Designing an antibody against a Thoeris anti-defense 2-like protein

The starting design is an antibody Fv set against a Thoeris anti-defense 2-like domain-containing protein from Cytobacillus.

Target sequence, possibly a single domain of the protein: MNIQEAAKKAKEQGKHIQRDTDGGWECIKIKPTDSSDRCILVVIDGPKVSKTKPNAQRRGWQPSASDIVANDWIVVD

Starting design: VH: EVQLVESGGGLVQPGGSLRLSCAASGLTFSKYAMSWVRQAPGKGLEWVSVFYKRGSTNNADSVKGRFTISRDNSKNTLYLQMNSLRAEDTAVYYCARDYGGLGMDVWGQGTTVTVSS VL: DIQMTQSPSSLSASVGDRVTITCRASQSFEFLLNWYQQKPGKAPKLLIYAADILQSGVPSRFSGSGSGTDFTLTISSLQPEDFAIYYCQEYDLYTGKSTFGPGTKVDIK

In silico complex, binder last:
Amino acid sequence: MNIQEAAKKAKEQGKHIQRDTDGGWECIKIKPTDSSDRCILVVIDGPKVSKTKPNAQRRGWQPSASDIVANDWIVVD
Amino acid sequence: EVQLVESGGGLVQPGGSLRLSCAASGLTFSKYAMSWVRQAPGKGLEWVSVFYKRGSTNNADSVKGRFTISRDNSKNTLYLQMNSLRAEDTAVYYCARDYGGLGMDVWGQGTTVTVSS
Amino acid sequence: DIQMTQSPSSLSASVGDRVTITCRASQSFEFLLNWYQQKPGKAPKLLIYAADILQSGVPSRFSGSGSGTDFTLTISSLQPEDFAIYYCQEYDLYTGKSTFGPGTKVDIK
């Protein structure tokens, strides 16, 4: 689906969006929000540091032009 | 314990070919991306190639068209086929488990490739 | 491709010193930057991934920070076992390619 459809679905379900492609997208996801944090990039896979630490997050994620026009977006938990 | 062991290095003439192997224990290659990284004598690290867990591959521009990464899941082994070798390909070659840009957390000991007349 | 620099290229320090190493990319990228330690004759060891996440088993004196084009590895109190070469590494999410920095050598003073 495109980014608009995916973000709308994810907001409705309290979920995240991700590009359905190989590489770094297998390890990150995006939480769409209406807050001052904007969209939040969440690290979901990688070498574990501690079982008690939350996933790293980066507020203010902005899509690239490639992300905006992409149609390989999926909704993930 | 995850372990990676490279093999297949050696002395080869310019224009020659060599195939490197990386055997794993304690991990299933189909669950991870795997990369080859090389280090020329006295130089820094250079990423060479990646095999993603879904089966696509990518190569550094310096080796594009000459090197081919592949995987044999039945043997739990990663390969690097190196063709048209040049003197600048002389290096220690490491295989590593690659978290798609979130770090290479397990490395082998390396295998040495020397390209010389 | 993204070009990486590291500063300084080498340094000498005493046990107990605070050490700061900087990595700079030619283009901005968000967070896919990692730090490695390498001792002579050994494979690299991952220290920090995703700019600031400490790898399992790495001492808490190591920390990472930064975003965009500028990233820093800090060793709060240098120990004898920390004398090594340190590499940063970035991953370009859109090309699928990695680039290592040229390295920073940390020697005993």

Numbering is sequential along each chain, with no antibody scheme applied. Binder residues are labelled heavy or light, and the others belong to the target. Every structure and every effect on binding here comes from a computer prediction, and none from measurement.

The Fv sits across two target loops and the surface between them. CDR-H2 meets the acidic loop from D20 to G23, where heavy R54 forms salt bridges with D20 and D22. Heavy Y99, heavy D105, light L46 and light Y49 surround P47 in the other loop. Light F31 covers I28, L41 and R58, while CDR-L3 reaches G24, W25, S64 and D67. Each step mutates the working design, meaning the best one so far, and is compared with it.

1. Per the model, binding after heavy Y52N/S56L and light Y94R moves neither up nor down. Heavy N52 only grazes D22 and G23, where the tyrosine rested, and heavy L56 trades a hydrogen bond to D22 for simple contact. Light R94 leaves S64 and D67, and heavy R54 loses its salt bridge to D22. New contacts from heavy L102 to G46 and light L32 to C27 may compensate. The working design is unchanged.

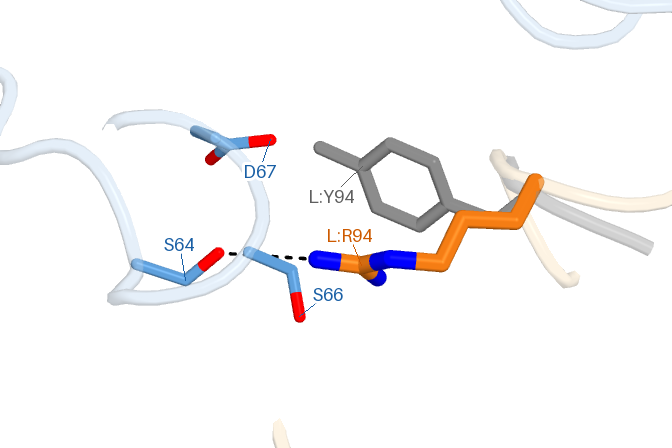
Light Y94R near target S64, S66 and D67, with the old binder laid onto the new pose; old side chains are gray, new ones orange and target residues blue. The close-ups each come from a single predicted structure, whose polar contacts are dashed; the text goes by what most predictions agree on, which may be fewer bonds.

2. For the heavy S56A/L102I variant, predicted affinity stays about level. Heavy A56 still touches D22 but has no hydroxyl to bond with it, and heavy I102 leans on C27 where the leucine met V43. The serine's hydrogen bond seems dispensable here. Neither mutation is kept.

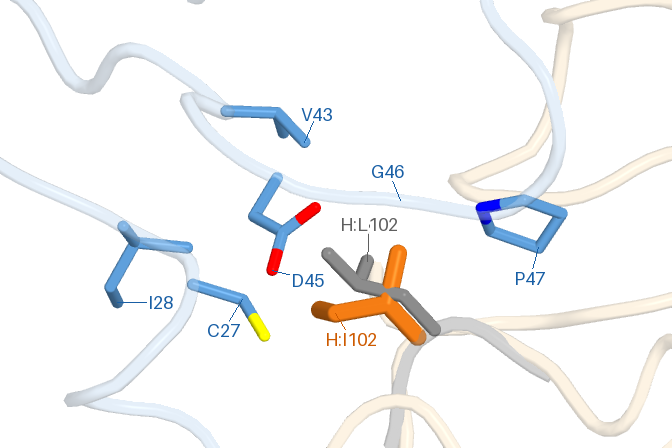
Heavy L102I among target C27, I28, V43 and D45 to P47.

3. The variant with heavy L102W and light Y49S is predicted to lose affinity. The bulky heavy W102 lies against G46 and P47 instead of V43. Light Y49 had touched P47 and V49 and hydrogen bonded to the P47 backbone, but the serine makes no lasting contact. The tryptophan may be a poor substitute for that lost ring, though the effects cannot be separated. Both are dropped.

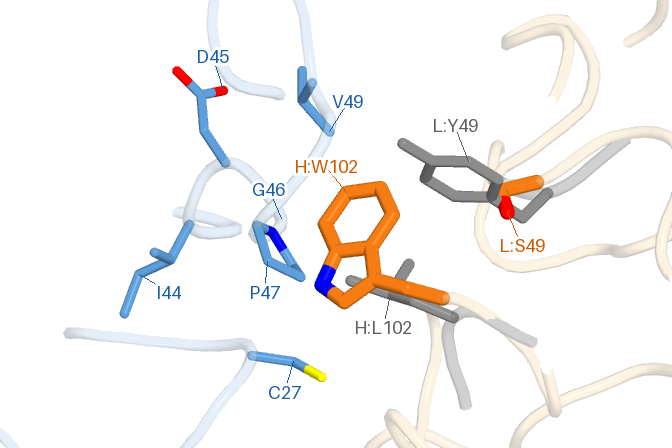
Heavy L102W and light Y49S around target C27, I44 to P47 and V49, with the old binder laid onto the new pose.

4. If heavy R54E/D105L is made, predicted binding is far poorer. The model cannot place the binder reliably, so there are no new contacts to read. Heavy R54 had paired with D20 and D22, and a glutamate would plausibly be repelled by both. Heavy D105, a neighbor of P47, changes too and may share the blame. The working design stands.

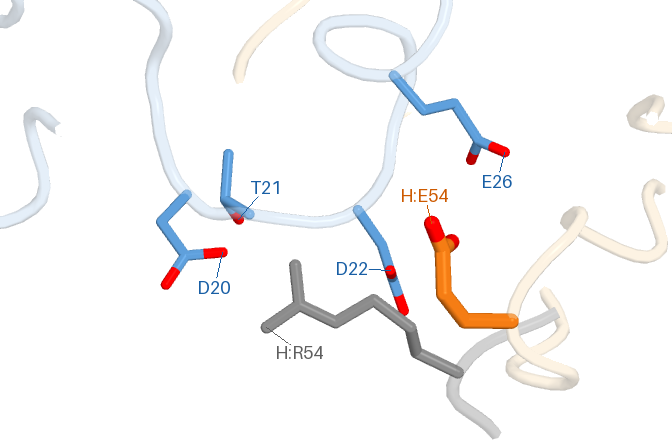
Heavy R54E with target D20, T21, D22 and E26.

5. When you put heavy K31D and light F31I/L32F into the binder, predicted affinity rises. Light I31 retains the phenylalanine's contacts with L41 and R58 and meets V43 in place of I28. Light F32 now covers G24 and I28, where the leucine had no steady contact. Moving the ring one position along probably fills this hydrophobic patch better. Heavy position 31 stays off the target with either residue. All three mutations enter the working design.

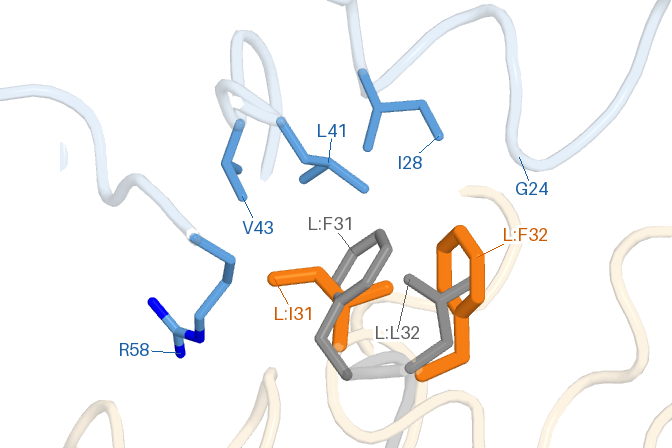
Light F31I/L32F beside target G24, I28, L41, V43 and R58.

6. Modelled binding after heavy Y52R/R54P and light L54Y moves sharply downward. Heavy P54 loses the arginine's salt bridges, which by now include one to E26, and the pose shifts. Heavy R52 bonds to the D22 backbone, and light Y54 reaches target S50 and K53. These additions apparently cannot make up for the missing charge pairs, and proline may also distort CDR-H2. Nothing is carried forward.

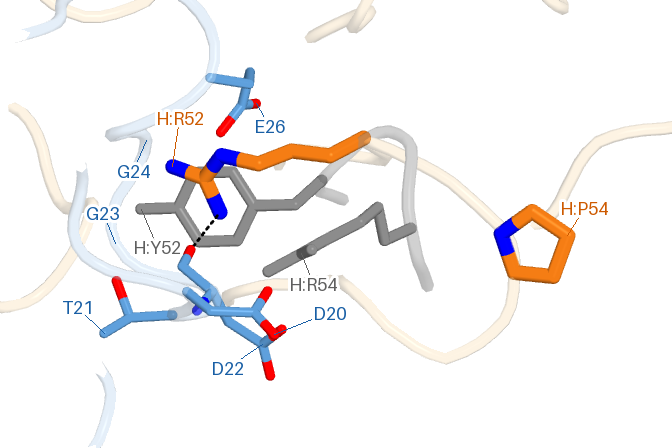
Heavy Y52R/R54P facing target D20 to G24 and E26.

7. For the variant with heavy R97T and light L93R, computed affinity falls. Light R93 gains a salt bridge to D67 but abandons the leucine's contacts with G24 and W25, while heavy T97 merely brushes V49. The pose shifts, and heavy R54 loses its bridge to D22. Nonpolar contact at light 93 may be worth more than the new charge pair. The variant is set aside.

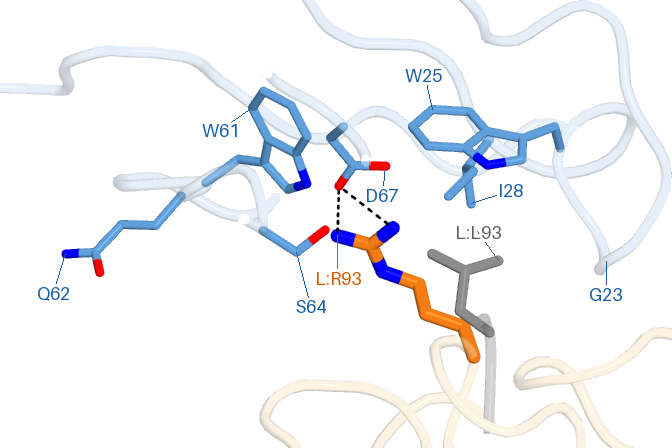
Light L93R with target G23, W25, I28, W61, Q62, S64 and D67.

8. The variant with heavy S56N and light Y91F is expected to lose affinity. Heavy N56 keeps a side-chain hydrogen bond to D22, though the serine's backbone bond is gone. Light F91 lacks the hydroxyl that bonded to the G24 backbone and rests on G23 instead. Since heavy 56 tolerated substitutions earlier, the missing tyrosine hydroxyl is the likelier cause. Both are discarded.

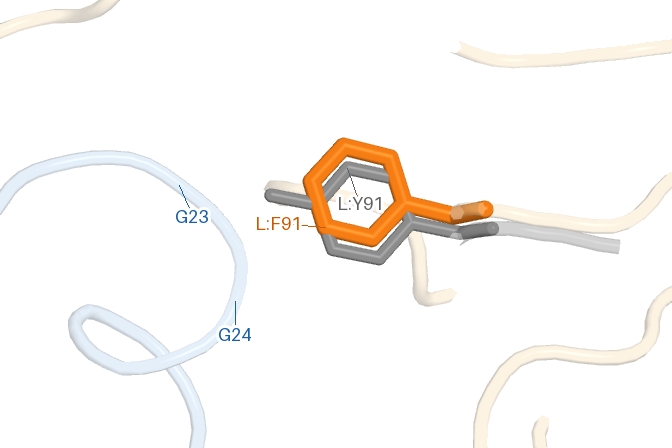
Light Y91F next to target G23 and G24.

9. With heavy R54Y/G100N and light Y91P, binding is likely to be far poorer. No dependable pose emerges. The mutations remove the charge facing D20, D22 and E26, add a side chain close to G23 and G24, and delete the ring that bonded to G24. Any of these could be responsible, and the working design stays.

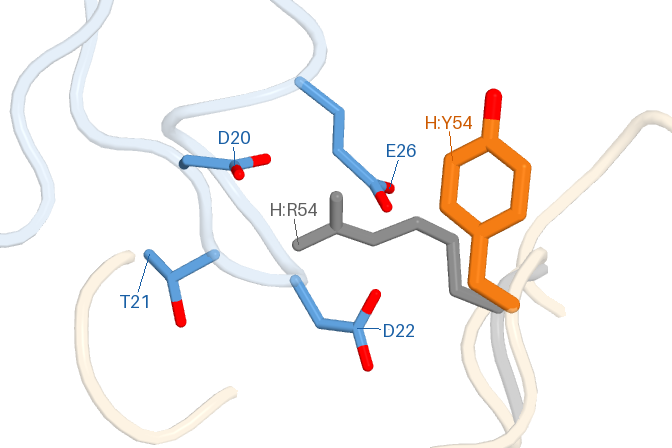
Heavy R54Y near target D20, T21, D22 and E26, with the variant laid onto the earlier design's pose.

10. Put heavy Y52K and light A50W into the binder, and predicted affinity falls. Light W50 keeps the alanine's backbone bond to R58 and spreads over L41, V43 and A56. However, light I31 loses L41 and V43, so the tryptophan may simply displace a neighbor. Heavy K52 touches D22 without forming a salt bridge and gives up G23, while heavy R54 loses its own bridge to D22. Neither is adopted.

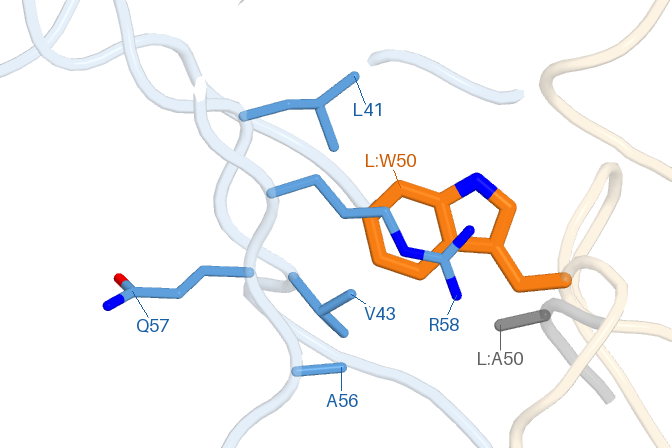
Light A50W against target L41, V43 and A56 to R58.

11. Per the model, binding after light Y94D/G96Q moves upward. Light Q96 hydrogen bonds to the D22 backbone, where glycine offered nothing. Light D94 keeps the tyrosine's bond to S64 but loses the one to D67, and now sits near that like charge. Heavy R54 exchanges its D22 salt bridge for a backbone bond. The glutamine is the easier source of the gain to rationalize, but it is not tested alone. Both join the working design.

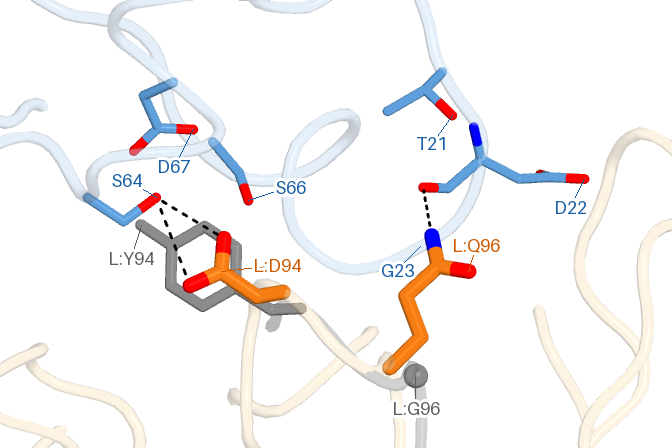
Light Y94D/G96Q with target T21 to G23, S64, S66 and D67.

12. For the heavy R54T/S56D/Y99D variant, predicted affinity falls steeply. Heavy T54 bonds to D22 but cannot replace the salt bridge to D20, and heavy D56 loses hold of D22, perhaps through repulsion. Heavy D99 pairs with K48 instead of lying along D45, G46 and P47. Heavy D105, light L46 and light Y49 all lose P47 as well, so both target loops are held less fully. The variant is dropped.

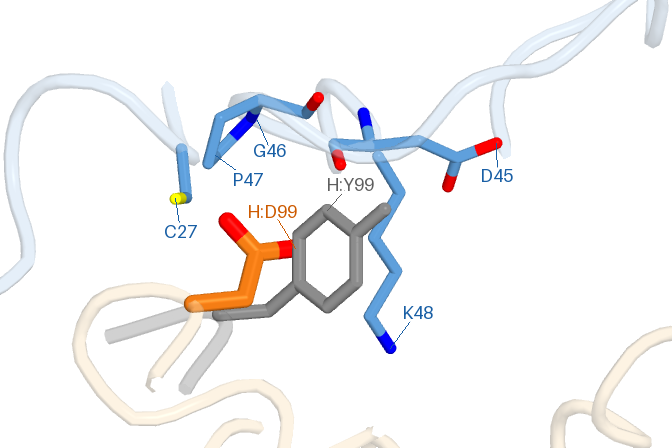
Heavy Y99D beside target C27 and D45 to K48.

13. The variant with heavy Y52T/S56I and light E30R is predicted to lose affinity. Heavy T52 stays by G23 and gains a hydrogen bond to D22, but heavy I56 gives up the serine's bonds to that residue. Light R30, like the glutamate, makes no steady contact. Light Y91 also slips from the G24 backbone to G23, so the cost may lie in small rearrangements across the site. None is kept.

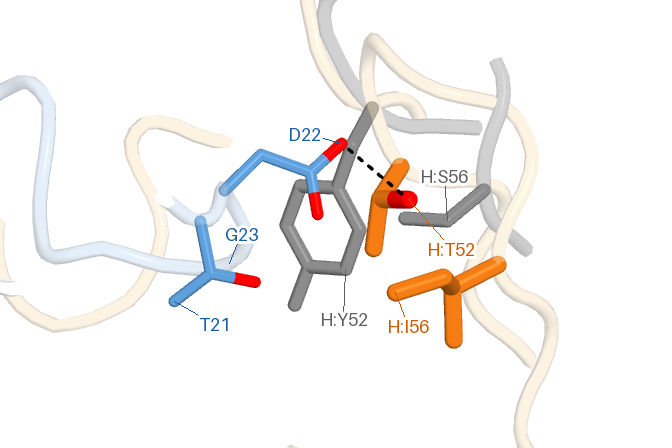
Heavy Y52T/S56I along target T21, D22 and G23.

14. If heavy K53H/Y99S and light I31D are made, binding is likely to be poorer. Heavy H53 bonds to D22 but loses the lysine's salt bridges to E26 and D45. Light D31 leaves L41 and R58. Heavy S99 touches K48 in place of D45 to P47, and the same neighbors lose P47 as in step 12, suggesting that the tyrosine ring holds this pocket together. The working design remains.

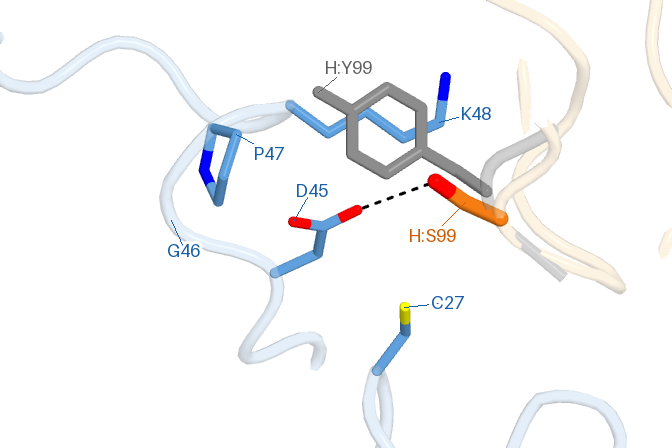
Heavy Y99S near target C27 and D45 to K48.

15. When you put heavy F29I and light I31V into the binder, predicted affinity roughly holds. Heavy 29 is off the interface before and after. The shorter light V31 keeps L41 and lets go of R58, so a smaller hydrophobic side chain seems adequate there. Neither mutation is carried forward.

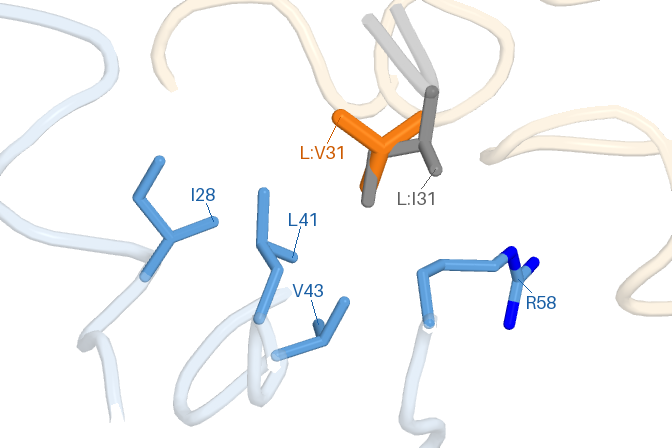
Light I31V with target I28, L41, V43 and R58.

16. Modelled binding after heavy A33G and light F29I/E30F moves upward. Heavy 33 and light 29 make no steady target contact in either form. Light F30, however, settles against L41, R58, R59, G60 and W61, where neither glutamate nor the earlier arginine engaged. Light F32 also picks up L41 as light I31 releases it. Burying the new ring is the likely benefit, although the other mutations could help shape the loops. All three are kept.

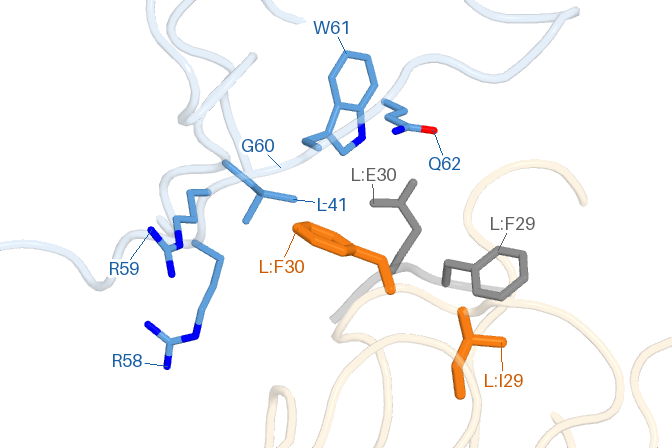
Light F29I/E30F by target L41 and R58 to Q62.

17. For the variant with heavy G100A/L102V and light D94K, computed affinity falls. Heavy A100 presses on G23, which the glycine only skimmed, and heavy V102 retains contact with C27. Light K94 loses the hydrogen bond to S64 and forms no salt bridge with D67. Heavy K53 and heavy R54 both lose their bridges to E26, perhaps because the added methyl nudges the loops apart. The variant is not adopted.

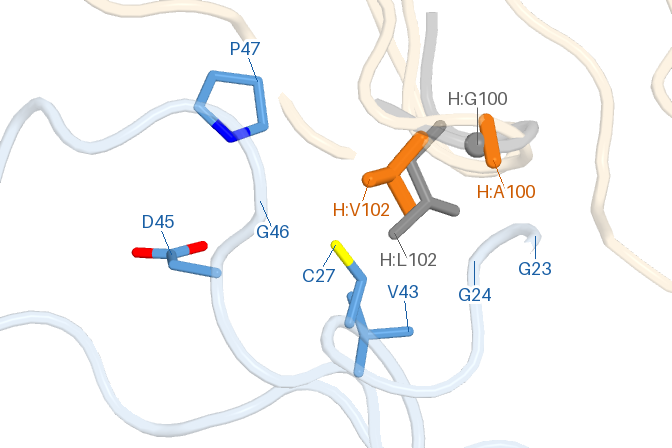
Heavy G100A/L102V among target G23, G24, C27, V43 and D45 to P47.

The best design is the one from step 16, carrying heavy K31D/A33G and light F29I/E30F/F31I/L32F/Y94D/G96Q. It is predicted to bind far better than the start, and its modelled interface is confident.

Final design: VH: EVQLVESGGGLVQPGGSLRLSCAASGLTFSDYGMSWVRQAPGKGLEWVSVFYKRGSTNNADSVKGRFTISRDNSKNTLYLQMNSLRAEDTAVYYCARDYGGLGMDVWGQGTTVTVSS VL: DIQMTQSPSSLSASVGDRVTITCRASQSIFIFLNWYQQKPGKAPKLLIYAADILQSGVPSRFSGSGSGTDFTLTISSLQPEDFAIYYCQEYDLDTQKSTFGPGTKVDIK

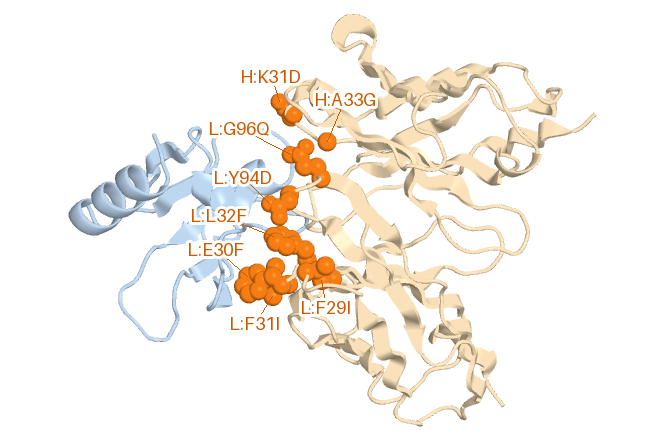
The whole final complex, with the target pale blue, the binder pale orange and side chains that differ from the start as orange spheres.

So what does this target want? Mutations always came in groups, so the lessons for single positions are inferences. At the acidic surface of D20, D22 and E26, the predictions favor positive charge from heavy K53 and especially heavy R54, as every variant lacking that arginine fares far worse. Around P47, they favor the rings of heavy Y99 and light Y49, supported by light L46 and heavy D105.

For the patch from I28 and L41 to W61, they favor phenylalanines at light 30 and 32, with a modest hydrophobic residue between them and light D52 paired with R58. In CDR-L3, they favor light Y91 and light Q96 bonding to the target backbone, light L93 against W25, and a hydrogen bond from light 94 to S64.

The predictions argue against acidic residues facing D22, small polar replacements for the rings around P47, tryptophan at heavy 102 or light 50, and enlarging heavy G100. A new salt bridge to K48 or D67 is not expected to pay off when it costs established nonpolar contact.